# Interface edits in a nanobody designed against holo-[acyl-carrier-protein] synthase

The target was holo-[acyl-carrier-protein] synthase from *Acholeplasma laidlawii*.

Target sequence: MIHAIGTDLVELERIKSIGIDRFKDKILNEDEKNEYAKINHENRKLTYLAGRFAVKESLFKCFKAGDKTANYKDFSVLNDSVGAPYVVSKHTSDFVVHITISHTNLYAIAFVVLETKV

Starting nanobody, numbered sequentially rather than by an antibody scheme: ELQLVESGGGLVQAGGSLTVSCAASGDIDSDLIEGWSRQAPGKERELVAEISFIGRTTYADTVKGRFTISRDNAKNTLYLQMNSLKPEDTAMYYCAASSTPISDGPWHWGQGTQVTVSG

A model of the two together, with the target as the first chain:
Amino acid sequence: MIHAIGTDLVELERIKSIGIDRFKDKILNEDEKNEYAKINHENRKLTYLAGRFAVKESLFKCFKAGDKTANYKDFSVLNDSVGAPYVVSKHTSDFVVHITISHTNLYAIAFVVLETKV
Amino acid sequence: ELQLVESGGGLVQAGGSLTVSCAASGDIDSDLIEGWSRQAPGKERELVAEISFIGRTTYADTVKGRFTISRDNAKNTLYLQMNSLKPEDTAMYYCAASSTPISDGPWHWGQGTQVTVSG
């Protein structure tokens, strides 16, 4: 059964204006930084950050006013062996989490579905 | 330690304009949401405006269209431009910052700056 859905649209230019390294340090945990460190192209770094941020914003929309101590780094948004994104977090342990990310040269969007476990 | 210092309050005639500022110093890199709240005598503190670290803004319905929140990242300064001021806007205005993306998470507050609208 679908428990919640969330989506978020992110302008890449907002990330550039903050600074890519500063934005990375605000939103990524160590596992995500390990993935990020393997990226060689600056535009790919930018879309990686935008996509992870869009997923995390979408997750907060699914939880609404949940755990007040939750932060971006409490969620790991990683790629599996075929390059598909997935989420690891204590906040999602009761759910099957479905995520997808899409981007252009201007925007990134994510869509998140929380499904109850059977 | 994060320190927030408000300035720019004062007396202004109804229909006038005023800008209040908030200078942030200390541990500012952990802030994810910044904002302004106000408290009139005998009333509860109310949220006026918020800005996220990426520049997304929200406003209370009572000030929408009249007030503008902005941030100068180079100066680490938060602004609230207040136009078309009304006597009902009279309050102590507090700068606030939060290290969590959840809007009702814990806030750090400044000491406030008084805005008085006469007329």

All structures and all effects on binding described here were computed predictions, and none was measured.

## 1. S99->Y

The first mutant carried S99->Y in the binder's CDR3, where serine had formed a backbone hydrogen bond with target N71. The variant was predicted to bind far less strongly than the starting design, which remained the incumbent, or best design so far. It could not be placed reliably on the target, so its contacts were unknown. A bulky aromatic ring may not have fitted where the loop approached N71.

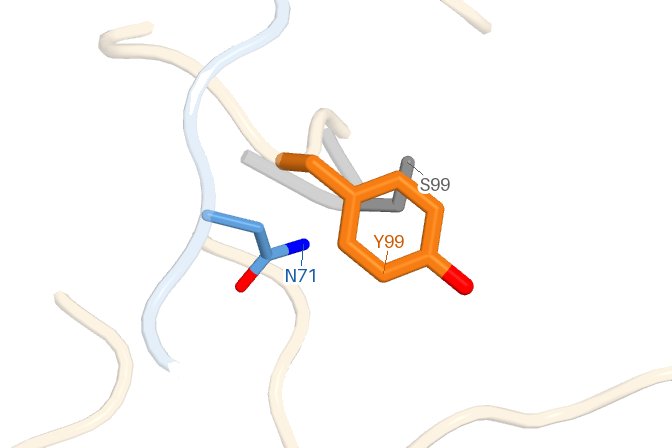
S99->Y laid onto the earlier design's pose near target N71, with the old side chain in gray, the new one in orange and target residues in blue. These views use one predicted model apiece and draw its polar contacts as dashes; a bond that most other predictions lack is treated as absent in the text.

## 2. F53->Y

The edit F53->Y added a hydroxyl to a CDR2 ring that had rested against target I18, F23, K26, Y72 and the target's own F53. After this edit, the binder was expected to bind much more loosely, and the incumbent was kept. No dependable binding geometry emerged. The largely nonpolar pocket plausibly offered the hydroxyl neither room nor a hydrogen-bonding partner.

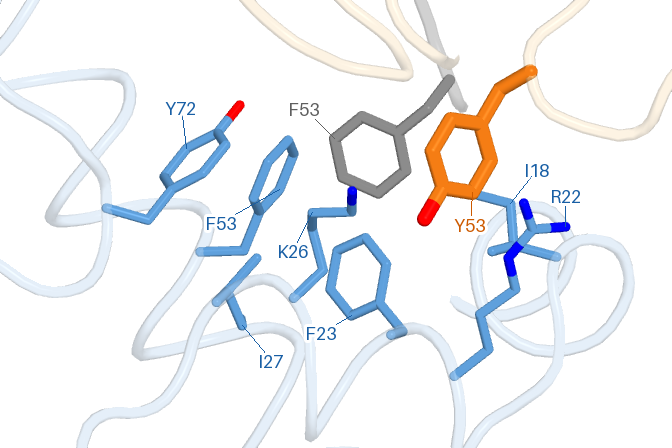
Binder F53->Y among target I18, R22, F23, K26, I27, F53 and Y72.

## 3. D29->E, S99->T and P106->D

This mutant combined D29->E in CDR1 with S99->T and P106->D in CDR3. Binder D29 and S99 had made backbone hydrogen bonds to target K26 and N71, respectively, while P106 had only grazed target K68. Binding was expected to increase relative to the incumbent, and all three edits were carried forward.

E29 kept the bond to K26 and added a salt bridge with target R22, T99 kept the bond to N71, and D106 made no lasting contact. Elsewhere, binder T100 lost its hydrogen bond to the backbone of target A70, and binder I102 lost contact with target K68. The new charge pair may have helped, but this comparison could not separate the edits.

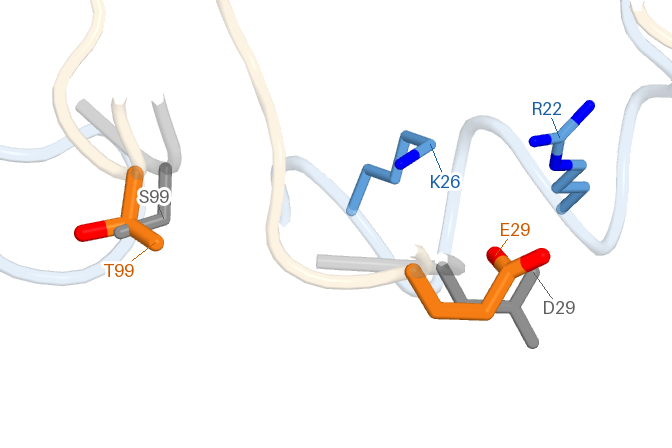
D29->E and S99->T, shown with target R22 and K26.

## 4. L32->H, F53->L and T100->W

The edits L32->H, F53->L and T100->W altered all three binding loops. Binder L32 had leaned on target Y72, binder F53 had filled the nonpolar pocket, and T100 had lightly brushed target K68 and N71. When these edits were introduced into the incumbent, predicted binding declined sharply, and they were dropped. The mutant had no well-defined position on the target. A smaller residue in the pocket, a more polar one at 32 or added bulk at 100 could each have been responsible.

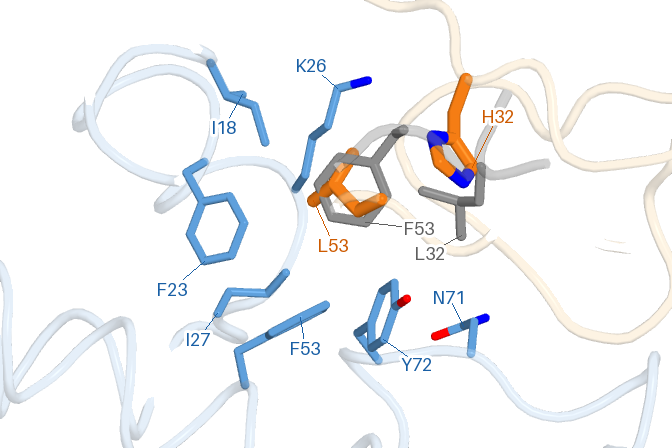
Binder F53->L and L32->H beside target I18, F23, K26, I27, F53, N71 and Y72.

## 5. E29->H, R56->K and P101->Y

Here E29->H, R56->K and P101->Y were made together. Binder E29 had engaged target R22 and K26. R56 had formed salt bridges with target D8 and E57 and a hydrogen bond to the backbone of target L9, and P101 had sat against target F60, N71 and Y72. The variant was predicted to be strongly affinity-lowering and was not retained.

Its contacts could not be assigned with confidence. Lysine keeps arginine's charge but lacks the broad guanidinium group that can reach several partners at once. That may have mattered, although either of the other edits might also have accounted for the loss.

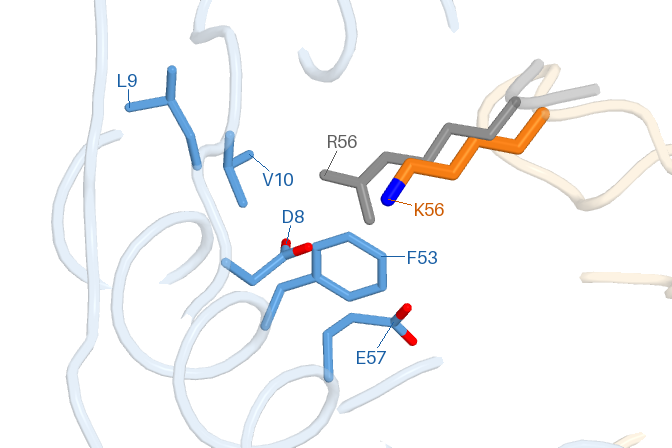
R56->K with target D8, L9, V10, F53 and E57.

## 6. E29->D

The edit E29->D restored the shorter acid where glutamate had formed a salt bridge with target R22 and a backbone hydrogen bond with target K26. As modelled, the variant bound the target worse, so E29 stayed. D29 made both of the same interactions in this background, and the contacts therefore did not explain the difference. Glutamate's extra methylene may simply have allowed a less strained approach to R22.

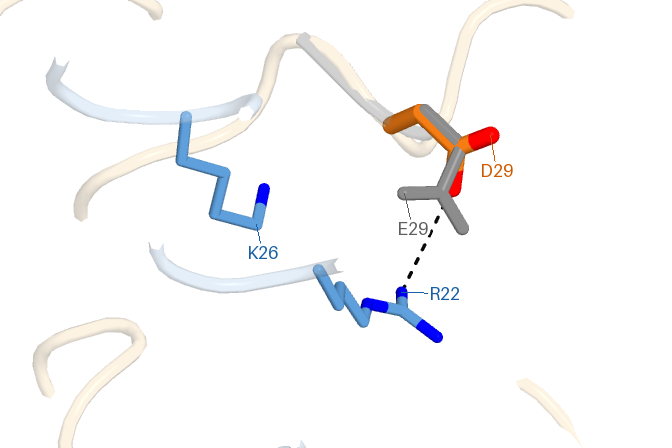
E29->D next to target R22 and K26.

## 7. I54->E, G55->E and T99->H

This mutant carried I54->E and G55->E in CDR2, along with T99->H. Binder I54 had made a backbone hydrogen bond to target R14 and nestled against target R14, I18, F23 and F53. G55 had scarcely reached R14, and T99 had held the backbone bond to target N71. The variant was predicted to bind far less strongly, leaving the incumbent unchanged.

No credible arrangement of the complex was obtained. Although R14 offered a positive charge nearby, position 54 faced a mostly hydrophobic surface, where burying a carboxylate would probably be costly. The shares of the individual edits remained unknown.

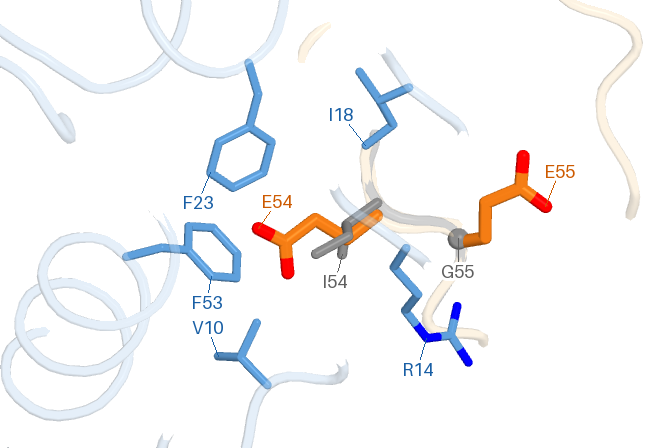
I54->E and G55->E laid onto the earlier design's pose, with target V10, R14, I18, F23 and F53.

## 8. E29->P, I54->L and P101->L

The edits were E29->P, I54->L and P101->L. Binder E29 had bonded to target R22 and K26, I54 had covered the hydrophobic patch beside target R14, and P101 had met target F60, N71 and Y72. After these edits, the binder was expected to bind much more loosely, and none was kept. Its placement was too uncertain to reveal contacts. Because proline restricts the backbone, adding one to CDR1 and removing one from CDR3 may have reshaped both loops, while leucine's different branching may have fitted position 54 poorly.

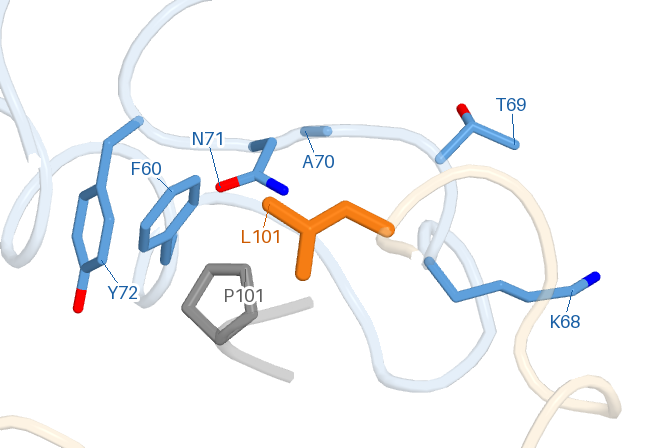
P101->L laid onto the earlier design's pose, with target F60, K68, T69, A70, N71 and Y72.

## 9. F53->Y

The edit F53->Y was made again, now in the incumbent carrying E29, T99 and D106. The binder's phenylalanine had still occupied the pocket around target F23 and Y72. When tyrosine was introduced, computed binding declined steeply, and phenylalanine was retained. Once more the mutant could not be positioned with confidence. The same result in two backgrounds strengthened the inference that this pocket did not accommodate the hydroxyl.

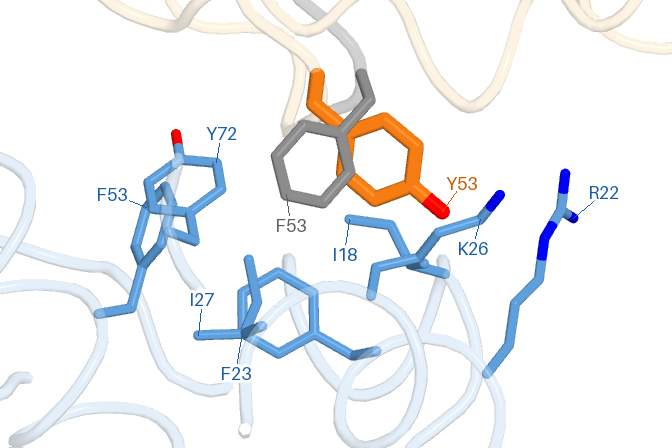
Binder F53->Y surrounded by target I18, R22, F23, K26, I27, F53 and Y72.

## 10. P101->V

The single edit P101->V replaced the CDR3 proline that had lain against target F60, N71 and Y72. The variant was predicted to be strongly affinity-lowering and was set aside. It yielded no trustworthy model of the interface. Since valine is nonpolar and similar in size, the result suggested that proline's ring shape or its hold on the backbone mattered beyond hydrophobicity alone.

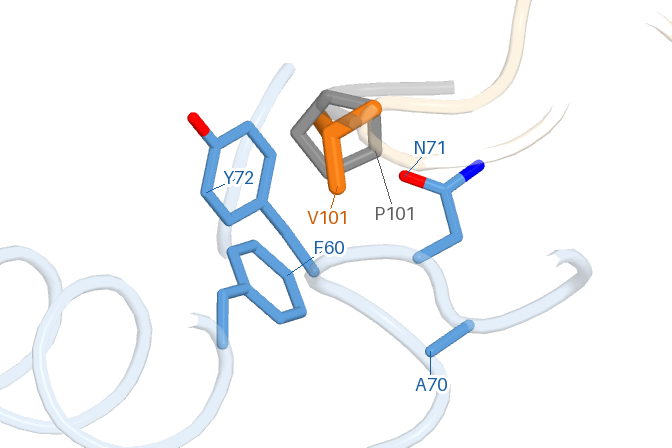
P101->V with target F60, A70, N71 and Y72.

## 11. E29->D, L32->W and F53->W

This mutant joined E29->D to L32->W and F53->W. Binder E29 had interacted with target R22 and K26, while binder L32 and F53 had both touched target Y72, the latter from within the pocket. In the prediction, the variant bound the target far worse, and the incumbent stood. No bound orientation could be established. Two indole rings may have crowded the space around Y72, and E29->D had already been unfavorable alone.

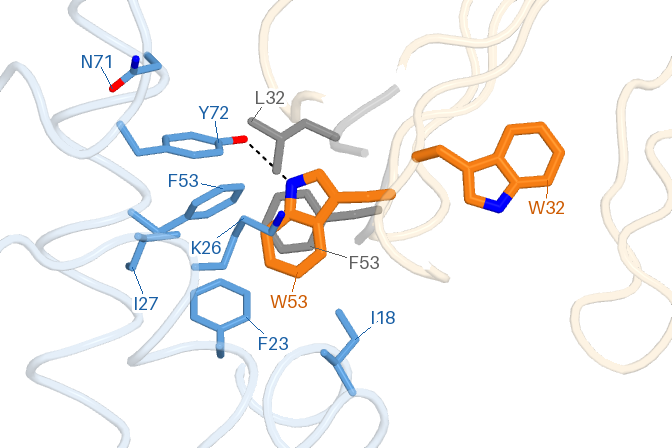
Binder F53->W and L32->W near target I18, F23, K26, I27, F53, N71 and Y72.

## 12. D31->I

The edit D31->I exchanged a CDR1 acid, which had made only glancing contact with target K26, for a branched hydrophobic residue. The variant was predicted to bind more strongly and became the incumbent. I31 touched K26 just as lightly, so direct contacts did not account for the gain. An effect on the conformation of CDR1 was one possibility.

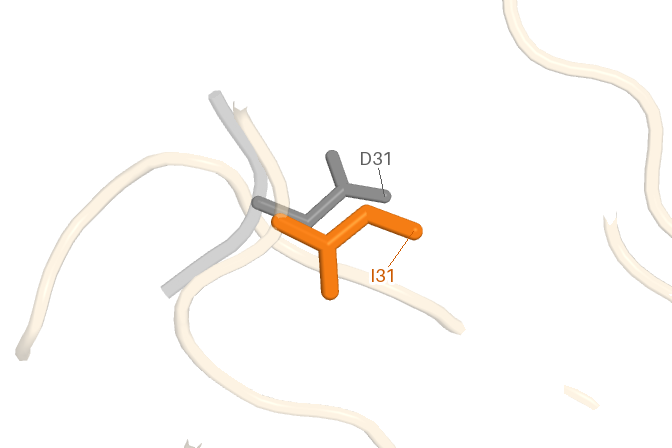
D31->I, with no target residue close enough to be drawn.

## 13. G55->D

The edit G55->D placed an acid where the binder's glycine had made a backbone hydrogen bond to target R14. After this edit, the binder was expected to bind about as before, and the incumbent kept G55. D55 rested against R14 in place of the hydrogen bond, without forming a salt bridge. One modest interaction had apparently been traded for another.

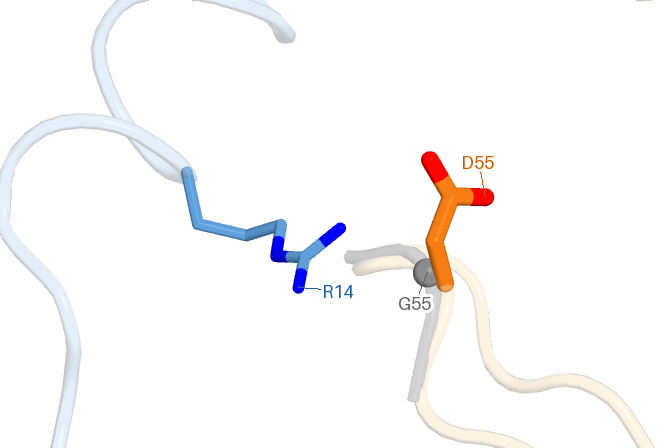
G55->D beside target R14.

## 14. I102->W

The edit I102->W enlarged a CDR3 residue that had contacted target F60 and K68. Binding was expected to increase relative to the incumbent, and this mutant took its place. W102 kept both contacts, reached target F63 and formed hydrogen bonds to the backbone of target K68 and A70. Tryptophan probably suited the site because it combined a broad surface for the two phenylalanines with the capacity for hydrogen bonding beside a target loop.

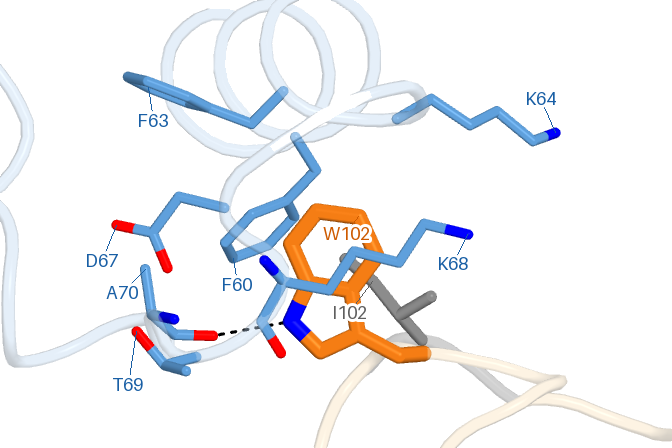
I102->W with target F60, F63, K64, D67, K68, T69 and A70.

## 15. T99->S

The edit T99->S returned to serine where the binder's threonine had made a backbone hydrogen bond with target N71. When it was introduced into the incumbent, predicted binding held steady, and T99 was left in place. S99 made the same bond. Threonine's methyl group thus seemed to contribute little, and either small residue served.

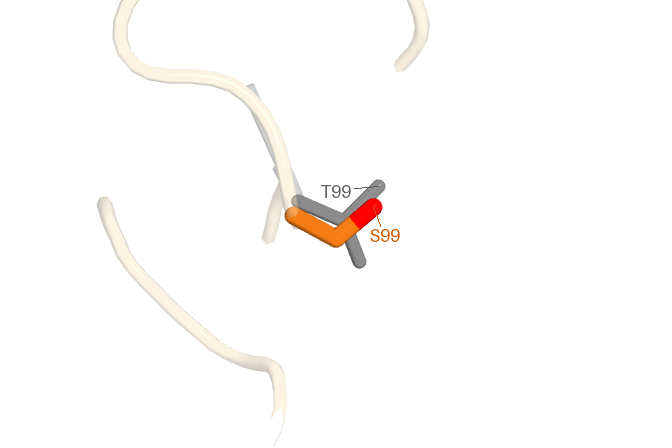
T99->S, with no target residue near enough to appear.

## 16. L32->D, F53->L and D104->E

This mutant combined L32->D, F53->L and D104->E. Binder L32 had touched target Y72, binder F53 had contacted target I18, F23, K26, I27, F53 and Y72, and D104 had formed a salt bridge with target K68. The variant was computed to be strongly affinity-lowering and was discarded.

D32 stayed against Y72 and gained a salt bridge with K26, and E104 preserved the bridge to K68. L53, however, reached only target F23, K26 and Y72. Binder I54 also lost target I18, and binder T99 and P101 lost their contacts with target N71. An underfilled pocket plausibly outweighed the new charge pair, although no edit was isolated.

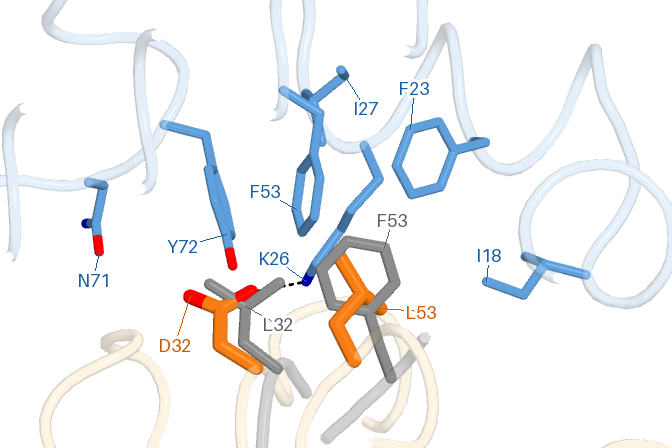
Binder F53->L and L32->D with target I18, F23, K26, I27, F53, N71 and Y72.

## 17. F53->Y, T99->L and W102->F

The edits F53->Y, T99->L and W102->F were made together. Binder F53 had filled the pocket, T99 had bonded to target N71, and W102 had engaged target F60, F63, K68 and A70. As modelled, the variant bound the target far worse, and the incumbent was unchanged.

The binder shifted on the target. Y53 formed hydrogen bonds with target D8 and E57, F102 moved against target F23, K26 and I27, and L99 had no stable partner. Binder I54 lost target I18, and binder P101 lost target Y72. The shift was consistent with tyrosine favoring polar surroundings over the pocket, but all three edits may have contributed.

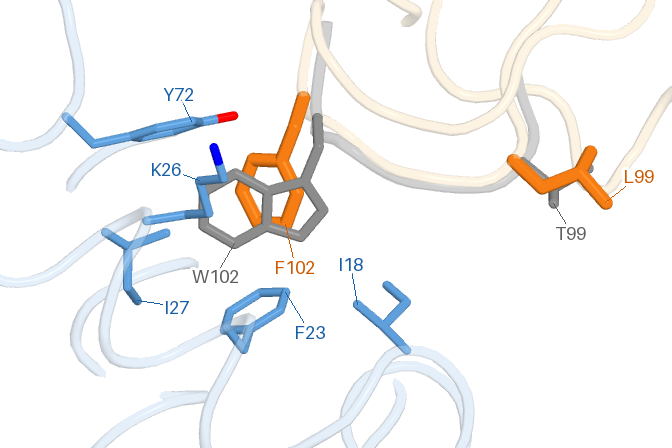
W102->F and T99->L, with the old binder laid onto the new pose near target I18, F23, K26, I27 and Y72.

## 18. E29->R

The edit E29->R reversed the charge of the binder residue that had paired with target R22 and made a backbone hydrogen bond to target K26. The variant was predicted to bind less strongly and was not adopted. R29 retained the backbone bond but lost the salt bridge. A positive side chain was probably ill suited to this basic patch.

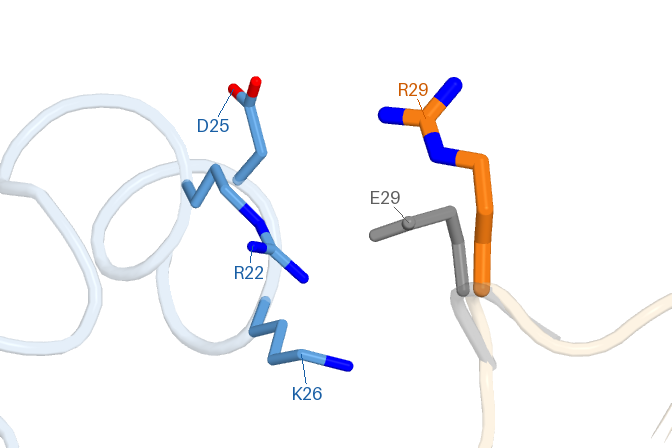
E29->R with target R22, D25 and K26.

## The final design and the target's preferences

The best design overall was mutant 14, which carried D29->E, D31->I, S99->T, I102->W and P106->D. It was predicted to bind far better than the starting design, with moderate confidence in the modelled interface.

Final sequence: ELQLVESGGGLVQAGGSLTVSCAASGDIESILIEGWSRQAPGKERELVAEISFIGRTTYADTVKGRFTISRDNAKNTLYLQMNSLKPEDTAMYYCAASTTPWSDGDWHWGQGTQVTVSG

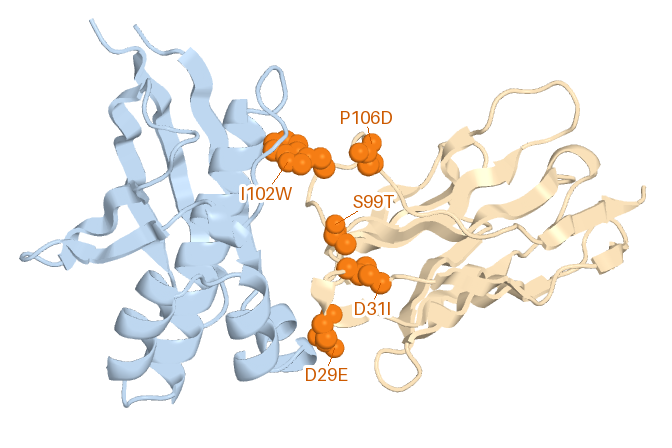
The whole final complex, with the target in pale blue, the binder in pale orange and the side chains that differ from the start as orange spheres.

The predictions favored a binder that closely fitted two hydrophobic areas. At the first, around target I18, F23, F53 and Y72, they favored phenylalanine at binder position 53, flanked by I54 and L32. At the second, around target F60 and F63, they favored proline at binder position 101 and tryptophan at 102.

Complementary charges surrounded this core. Binder E29 paired with target R22 and was preferred to aspartate or arginine, binder R56 bridged target D8 and E57, and binder D104 paired with target K68. The case for L32, I54, R56 and D104 rested mainly on their contacts, since none was edited alone. Binder position 99 accepted serine or threonine, position 55 accepted glycine or aspartate, and position 31 favored isoleucine over aspartate for no evident structural reason.

The predictions argued most clearly against tyrosine at binder position 53 and valine at 101, and less severely against arginine at 29. They also disfavored large residues at 99, and every combination that replaced binder F53 or P101 fared far worse.